Tuning a nanobody against oxidation resistance protein 1

The starting design is a nanobody that sits against strands and loops of oxidation resistance protein 1 from Chlamydomonadales. The structures and effects described here are computer predictions, and real binding may differ.

Target sequence: MRFVGEPSVILNDLQMRALASAVPPLERMKDWVLSYSTAKHGISLQTLYRRAVGGMPTILLVRDFGGFVFGCFTPDSWRVAPRYYGSGETFVFQLEPHRVAYPWRSMSKTKNDLFQYGTPECLAVGGVGHFAIWLDAELLSGSSGICGTFGSPCLANGEEFRVQHLEVWQTTQ

Starting nanobody: DVQLVESGGGLVQPGGSLRLSCAASESISSWPAVAWYRQGPGEQRELVAVITKRGKTSYADSVKGRFTISRDNAKNMVYLLMSNLRPEDTAVYYCNRLGLEPWGQGTQVTVSS

A model of the two together, with the target as the first chain:
Amino acid sequence: MRFVGEPSVILNDLQMRALASAVPPLERMKDWVLSYSTAKHGISLQTLYRRAVGGMPTILLVRDFGGFVFGCFTPDSWRVAPRYYGSGETFVFQLEPHRVAYPWRSMSKTKNDLFQYGTPECLAVGGVGHFAIWLDAELLSGSSGICGTFGSPCLANGEEFRVQHLEVWQTTQ
Amino acid sequence: DVQLVESGGGLVQPGGSLRLSCAASESISSWPAVAWYRQGPGEQRELVAVITKRGKTSYADSVKGRFTISRDNAKNMVYLLMSNLRPEDTAVYYCNRLGLEPWGQGTQVTVSS
């Protein structure tokens, strides 16, 4: 798996290798390009939607001001929608301080197939108990907690976090 | 589990107004977002209005300019003020933490002459 054209401002080499090992093999074989970065394109969810339109699969990366690095792999593009969408290949992960991937808990007794959700004012991943990742419209702050979709803990520095850097990567196909 | 209780629905004539209320069983001040949804007969539940913790709002196109969502963190209440109601606004209305389980029973709004 190669991030091409420019380096991530979020990932180091160890974190990149950990992420690559969790990505599905067919997608790992592809080149990935940066579609959106808060460091380059401004701090706006609307800009994220515009730049990421139609691009899939995606990797969304966050570094918070506590130095935690986390994100998600999504087989679907980011968009505004009336309900949760996406598929069971969606997963969330932490890359700092631990390197752990949390796939969909498909064996849950409670319905939990709530993957991606987007409104003009926020973006979310996971929907049981708490969002695994929630981000505001300015991409300045977010929330993470124990999420039954993925069996994931809080991925961030705390349940409320501030975004230092955010990136969206997608394949060149 | 968090409990959400919707109220304030009823029968209203076209052009009328209603205010829906939603009482939460816990403090809502830390909730990053809360929303109103509605479900018409034989339809899927659809997003109507969102309010974030910071007070930013958004609305479905079908209700823009007619509906206003608000939250009162001190009272643990969420409101939907509905104005200039139309027959197509007839639905069961739910408040919710932006799609998280569980859902309340909802409150019926019927717009009919």

Numbering runs sequentially along each chain, without an antibody scheme. Pro32 in CDR1 rests on the target's Phe131 and Trp134. In CDR2, Lys53 forms a salt bridge with target Glu160, while Arg54 and Lys56 pair with target Glu138. In CDR3, Leu98 lies against target Tyr117, Cys122 and Phe131, and Leu100 against target Gly127, His130 and Phe131. Framework residues Tyr37 and Gln44 hydrogen-bond to target Tyr117 and Arg83, respectively.

Each trial mutates the current lead, initially this design, and is compared with it.

Trial 1. Q: Up, down or flat: where does predicted binding go with Ser30 to Pro, Ser58 to Trp and Leu98 to Lys? A: Far down, with no reliable pose. Ser30 in CDR1 and Ser58 in CDR2 only graze the target. Lys98 would put a charge where leucine meets target Tyr117 and Phe131, a plausible cost, though the three mutations cannot be separated.

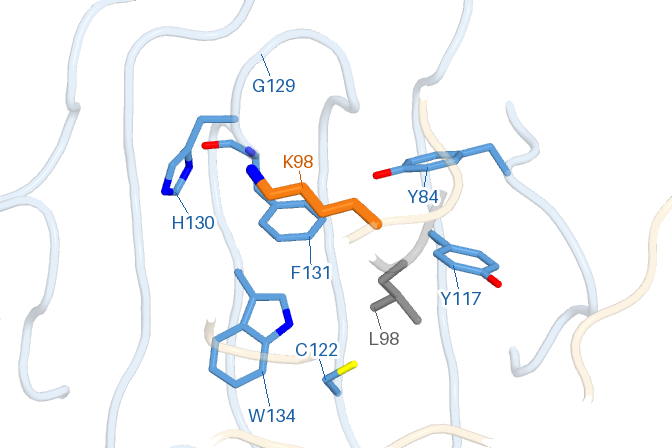
Leu98 to Lys, overlaid on the starting pose near target Tyr117 and Phe131, with the old side chain gray, the new one orange and target residues blue. Here and below, any dashes link polar atoms that lie close in one sampled model; the discussion ignores those that don't recur across predictions.

Trial 2. Q: What would you expect Ser30 to Thr to do to binding, if anything? A: Probably nothing. Both side chains just brush target Glu160, so the extra methyl group seems to have little to grip. Ser30 stays.

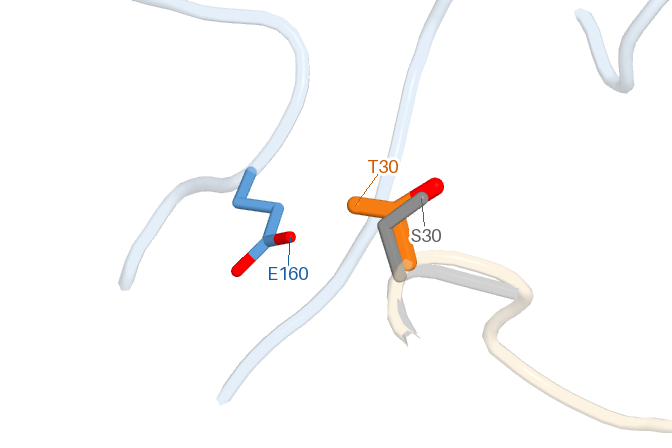
Ser30 to Thr beside target Glu160.

Trial 3. Q: Might Arg54 to His, Ser58 to Arg and Arg97 to Ser be expected to weaken binding? A: Yes, poorer binding is predicted, and the pose becomes uncertain. Arg97 in CDR3, like Ser58, has only glancing contact. Losing Arg54's salt bridge to target Glu138 may matter more, since histidine is shorter and mostly neutral.

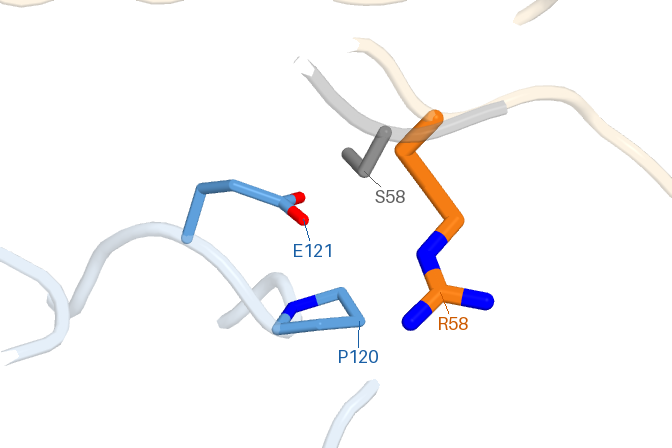
Ser58 to Arg near target Pro120 and Glu121.

Trial 4. Q: Do Lys53 to Trp and Leu100 to Met send predicted binding up, down or nowhere? A: Far up. Position 53 trades its salt bridge for a broad ring against target Trp134, Gly142, Ser143 and Glu160, while Met100 keeps leucine's partners. Nearby, Pro32 gains target Ser143 and Ala33 gains target Trp134. Burying more surface may explain the improvement, though neither mutation is tried alone. Both enter the current lead.

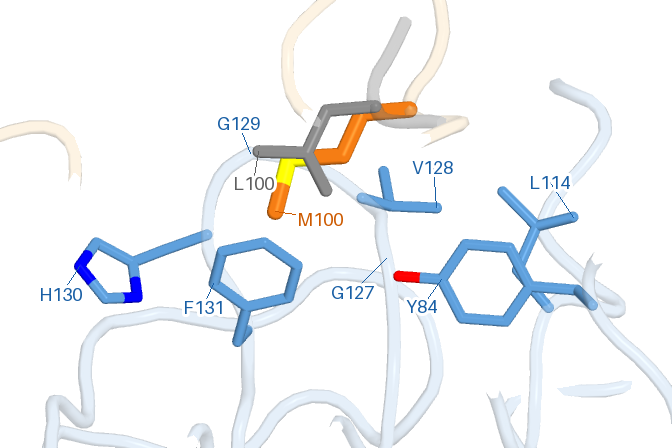
Leu100 to Met beside target Gly127, His130 and Phe131.

Trial 5. Q: How would you expect Val50 to Leu to affect binding? A: It probably strengthens it. Valine at this CDR2 position hardly reaches target Thr119, whereas leucine settles against both Thr119 and Glu121. The longer nonpolar side chain appears to close a gap, and it carries forward.

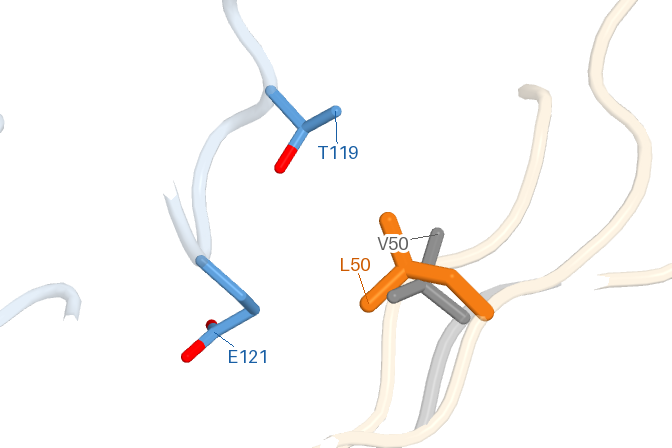
Val50 to Leu near target Thr119 and Glu121.

Trial 6. Q: Might the variant with Ser58 to Lys and Leu98 to Ile bind more poorly? A: Yes, much poorer binding is expected. Lys58 finds no lasting partner, and Ile98 keeps target Tyr117 but loses Phe131. Although the binder's Glu101 picks up target Leu114, framework contacts with target Tyr117 and Arg83 are lost. Isoleucine branches closer to the backbone than leucine, which may unsettle the fit.

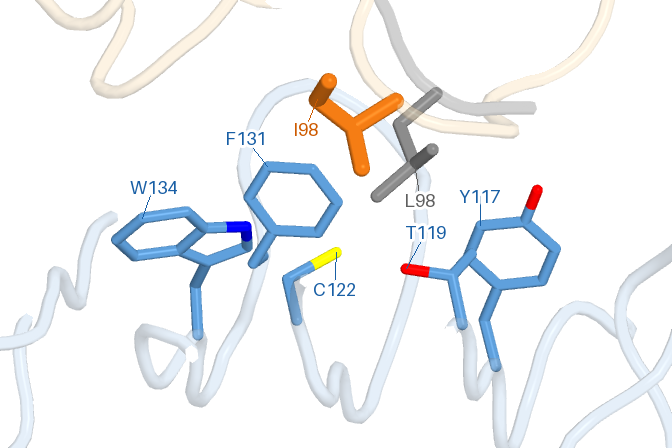
Leu98 to Ile among target Tyr117, Cys122 and Phe131.

Trial 7. Q: Up, down or flat for predicted binding with Pro32 to Asp and Leu50 to Asp? A: Sharply down, without a trustworthy pose. Pro32 lies against target Phe131, Trp134 and Ser143, and Leu50 against target Thr119 and Glu121. Both mutations put negative charge into packed sites, one beside a glutamate, so burial and repulsion are likely costs.

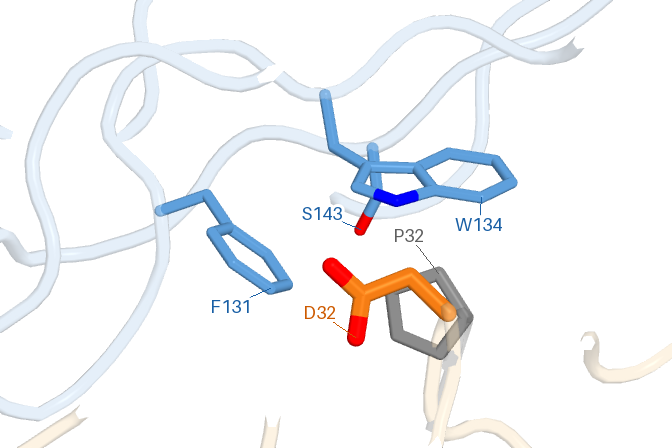
Pro32 to Asp, overlaid on the lead's pose near target Phe131, Trp134 and Ser143.

Trial 8. Q: What should Leu50 to Thr, Ser58 to Asp and Leu98 to Thr do to binding? A: Probably weaken it greatly, and no clear pose emerges. Shorter, more polar threonines replace the leucines covering target Thr119, Tyr117 and Phe131, and Asp58 would sit near target Glu121. Any of these could contribute.

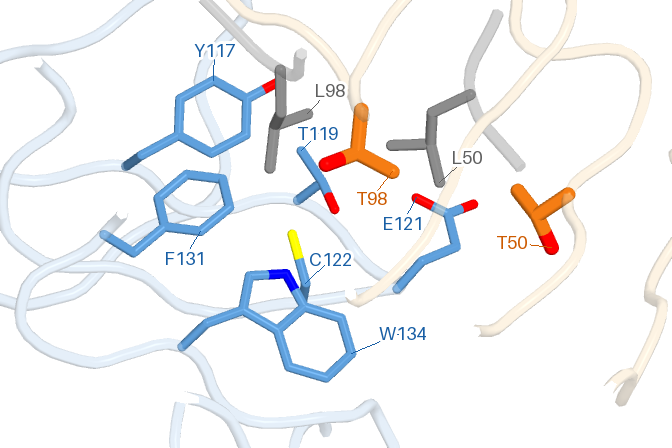
Leu98 to Thr and Leu50 to Thr near target Tyr117, Thr119, Glu121 and Phe131.

Trial 9. Q: Would you expect poorer binding from Val34 to Met, Leu50 to Met and Lys56 to Arg? A: No, it should bind better. Met50 keeps leucine's contacts and adds target Cys122. Arg56 forms salt bridges with target Glu121 and Glu138, plausibly helped by its broad charged tip. Position 34 in CDR1 has no stable target contact before or after. Elsewhere, Trp31 gains target His130 and Phe131, and Thr52 gains target Trp134, while Arg97 loses a hydrogen bond to the backbone of target Gly129. All three mutations join the current lead, their separate contributions unknown.

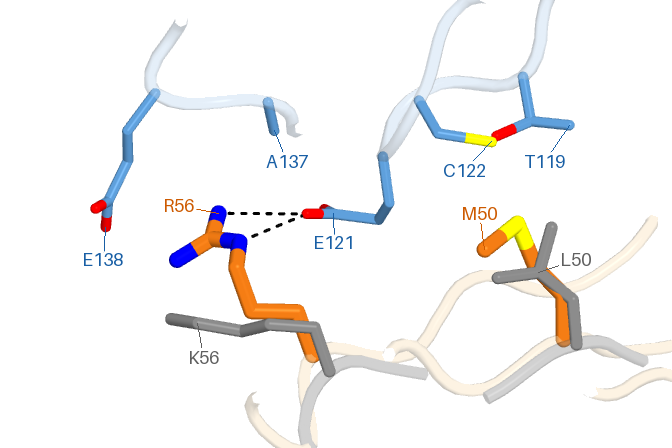
Leu50 to Met and Lys56 to Arg near target Thr119, Glu121, Cys122 and Glu138.

Trial 10. Q: Does Arg56 to Tyr move predicted binding up, move it down or leave it flat? A: Down. Tyrosine still leans on target Glu121 and hydrogen-bonds to Glu138, but both salt bridges disappear. Arg97 regains its hydrogen bond, while Arg45 and Ser58 lose target Arg83 and Pro120, respectively. This single mutation suggests the acidic pair prefers a positive partner, so Arg56 stays.

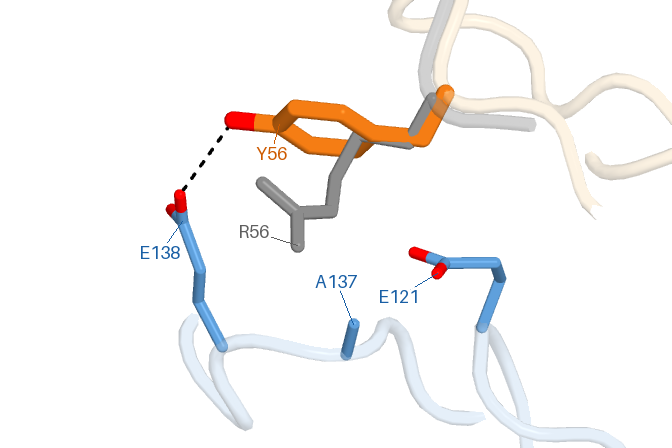
Arg56 to Tyr near target Glu121 and Glu138.

Trial 11. Q: What effect on binding would you expect from Trp53 to Asn, Ser58 to Asn and Leu98 to Trp? A: Probably a severe weakening, with no dependable pose. Asn53 is too small to cover tryptophan's patch around target Trp134, and Trp98 may crowd target Tyr117 and Phe131. Asn58 could also disturb serine's contact with target Pro120.

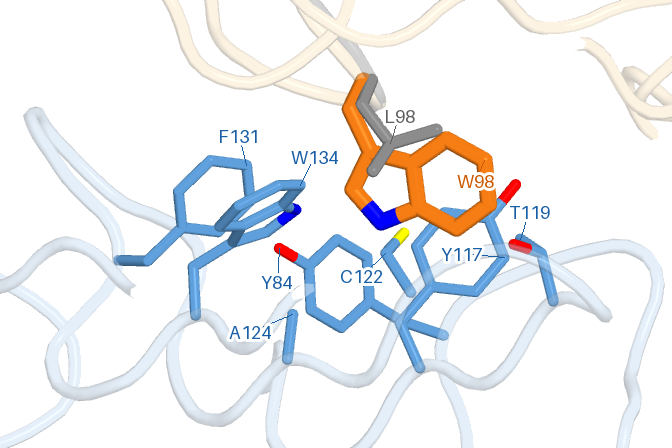
Leu98 to Trp, overlaid on the lead's pose near target Tyr117, Phe131 and Trp134.

Trial 12. Q: Might Pro32 to Asn, Arg54 to Leu and Arg56 to Gln impair binding? A: Yes, far poorer binding is predicted, and the pose is unresolved. The arginines supply salt bridges to target Glu121, Asp136 and Glu138, which neutral replacements cannot make. Asn32 also offers a polar amide to target Phe131 and Trp134, so the cost may be shared.

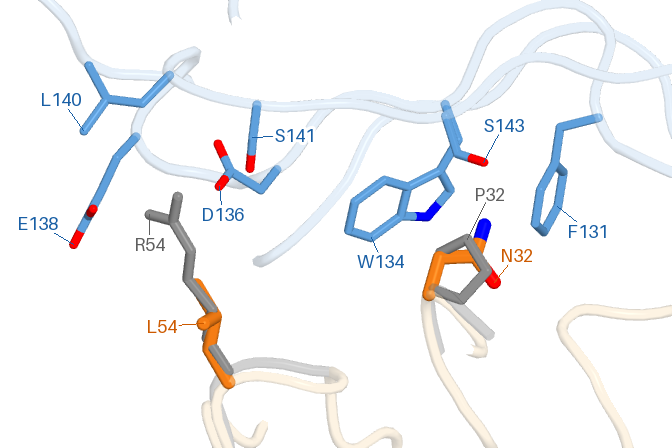
Pro32 to Asn and Arg54 to Leu, overlaid on the lead's pose near target Phe131, Trp134, Asp136 and Glu138.

Trial 13. Q: Up, down or flat: what is predicted for binding with Arg54 to Thr, Arg56 to Lys and Leu98 to Phe? A: Down. Phe98 actually extends leucine's contacts to target Thr119 and Cys122. However, Thr54 gives up arginine's links to target Asp136, Glu138 and Ser141, and Lys56 keeps only Glu138. The lost charge pairing may outweigh any benefit from the ring.

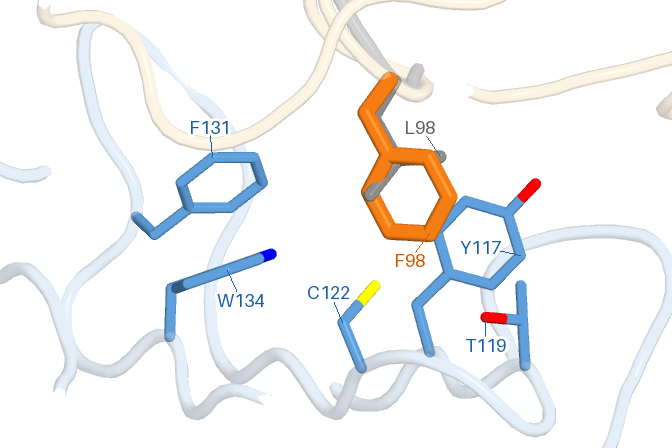
Leu98 to Phe among target Tyr117, Thr119, Cys122 and Phe131.

Trial 14. Q: What would you expect of binding after Trp53 to Lys, Leu98 to Gly and Met100 to Ile? A: It probably weakens a great deal. Lys53 restores the salt bridge to target Glu160 but surrenders tryptophan's packing, and Gly98 only skims target Tyr117 and Phe131. Ile100 keeps methionine's partners and adds target Gly129, so the lost bulk at 53 and 98 is the likelier cause.

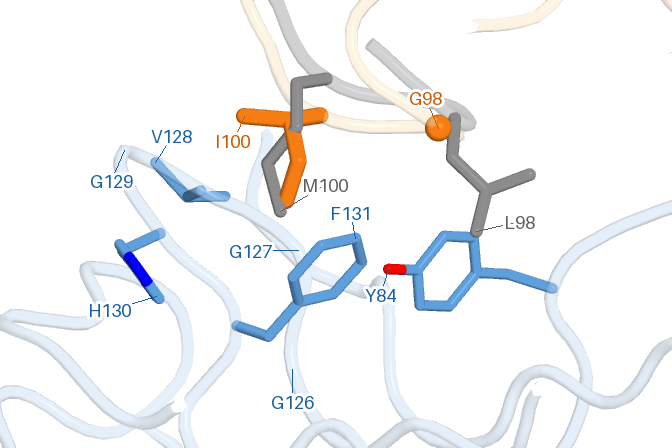
Met100 to Ile and Leu98 to Gly near target Gly127, Gly129, His130 and Phe131.

Trial 15. Q: Might Trp31 to Phe, Trp53 to Arg and Met100 to Leu give a poorer binder? A: Yes, much poorer binding is expected. Phe31 in CDR1 and Leu100 keep their predecessors' partners. Arg53 touches target Glu160 and hydrogen-bonds to the backbone of Gly142, but loses Trp134 and Ser143. That again points to the ring at 53, without isolating it.

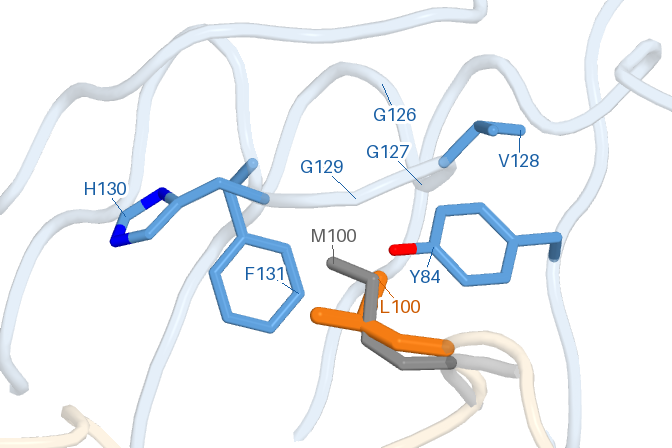
Met100 to Leu beside target Gly127, His130 and Phe131.

The best design comes from trial 9, and carries Val34 to Met, Val50 to Met, Lys53 to Trp, Lys56 to Arg and Leu100 to Met. It is predicted to bind far better than the start, with a confidently modelled interface.

Final nanobody: DVQLVESGGGLVQPGGSLRLSCAASESISSWPAMAWYRQGPGEQRELVAMITWRGRTSYADSVKGRFTISRDNAKNMVYLLMSNLRPEDTAVYYCNRLGMEPWGQGTQVTVSS

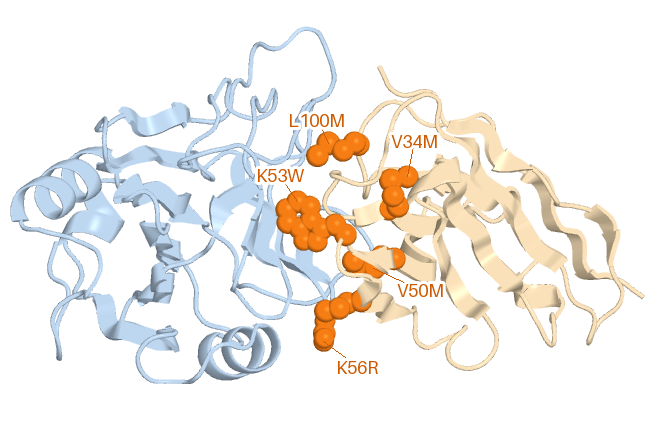
The final complex, with the target pale blue, the binder pale orange and side chains that differ from the start as orange spheres.

What does this target want? The predictions favor nonpolar cover for its aromatic residues: the binder's Trp31, Pro32, Leu98 and Met100 around target Phe131, and Trp53 against target Trp134. They favor a long nonpolar side chain at binder position 50, reaching target Thr119, and arginines at 54 and 56 facing target Glu121, Asp136 and Glu138. Framework residues Tyr37, Gln44, Arg45 and Leu47 complete the interface at target Tyr117, Arg83 and Pro82.

The predictions discourage removing the positive charge at 56 and, from combined mutations only, neutralizing 54, giving up the ring at 53, or placing polar or charged side chains at 32, 50 and 98. Leu98 and Ser58 are the cautious choices: every variant replacing either fares worse, though always with other mutations alongside.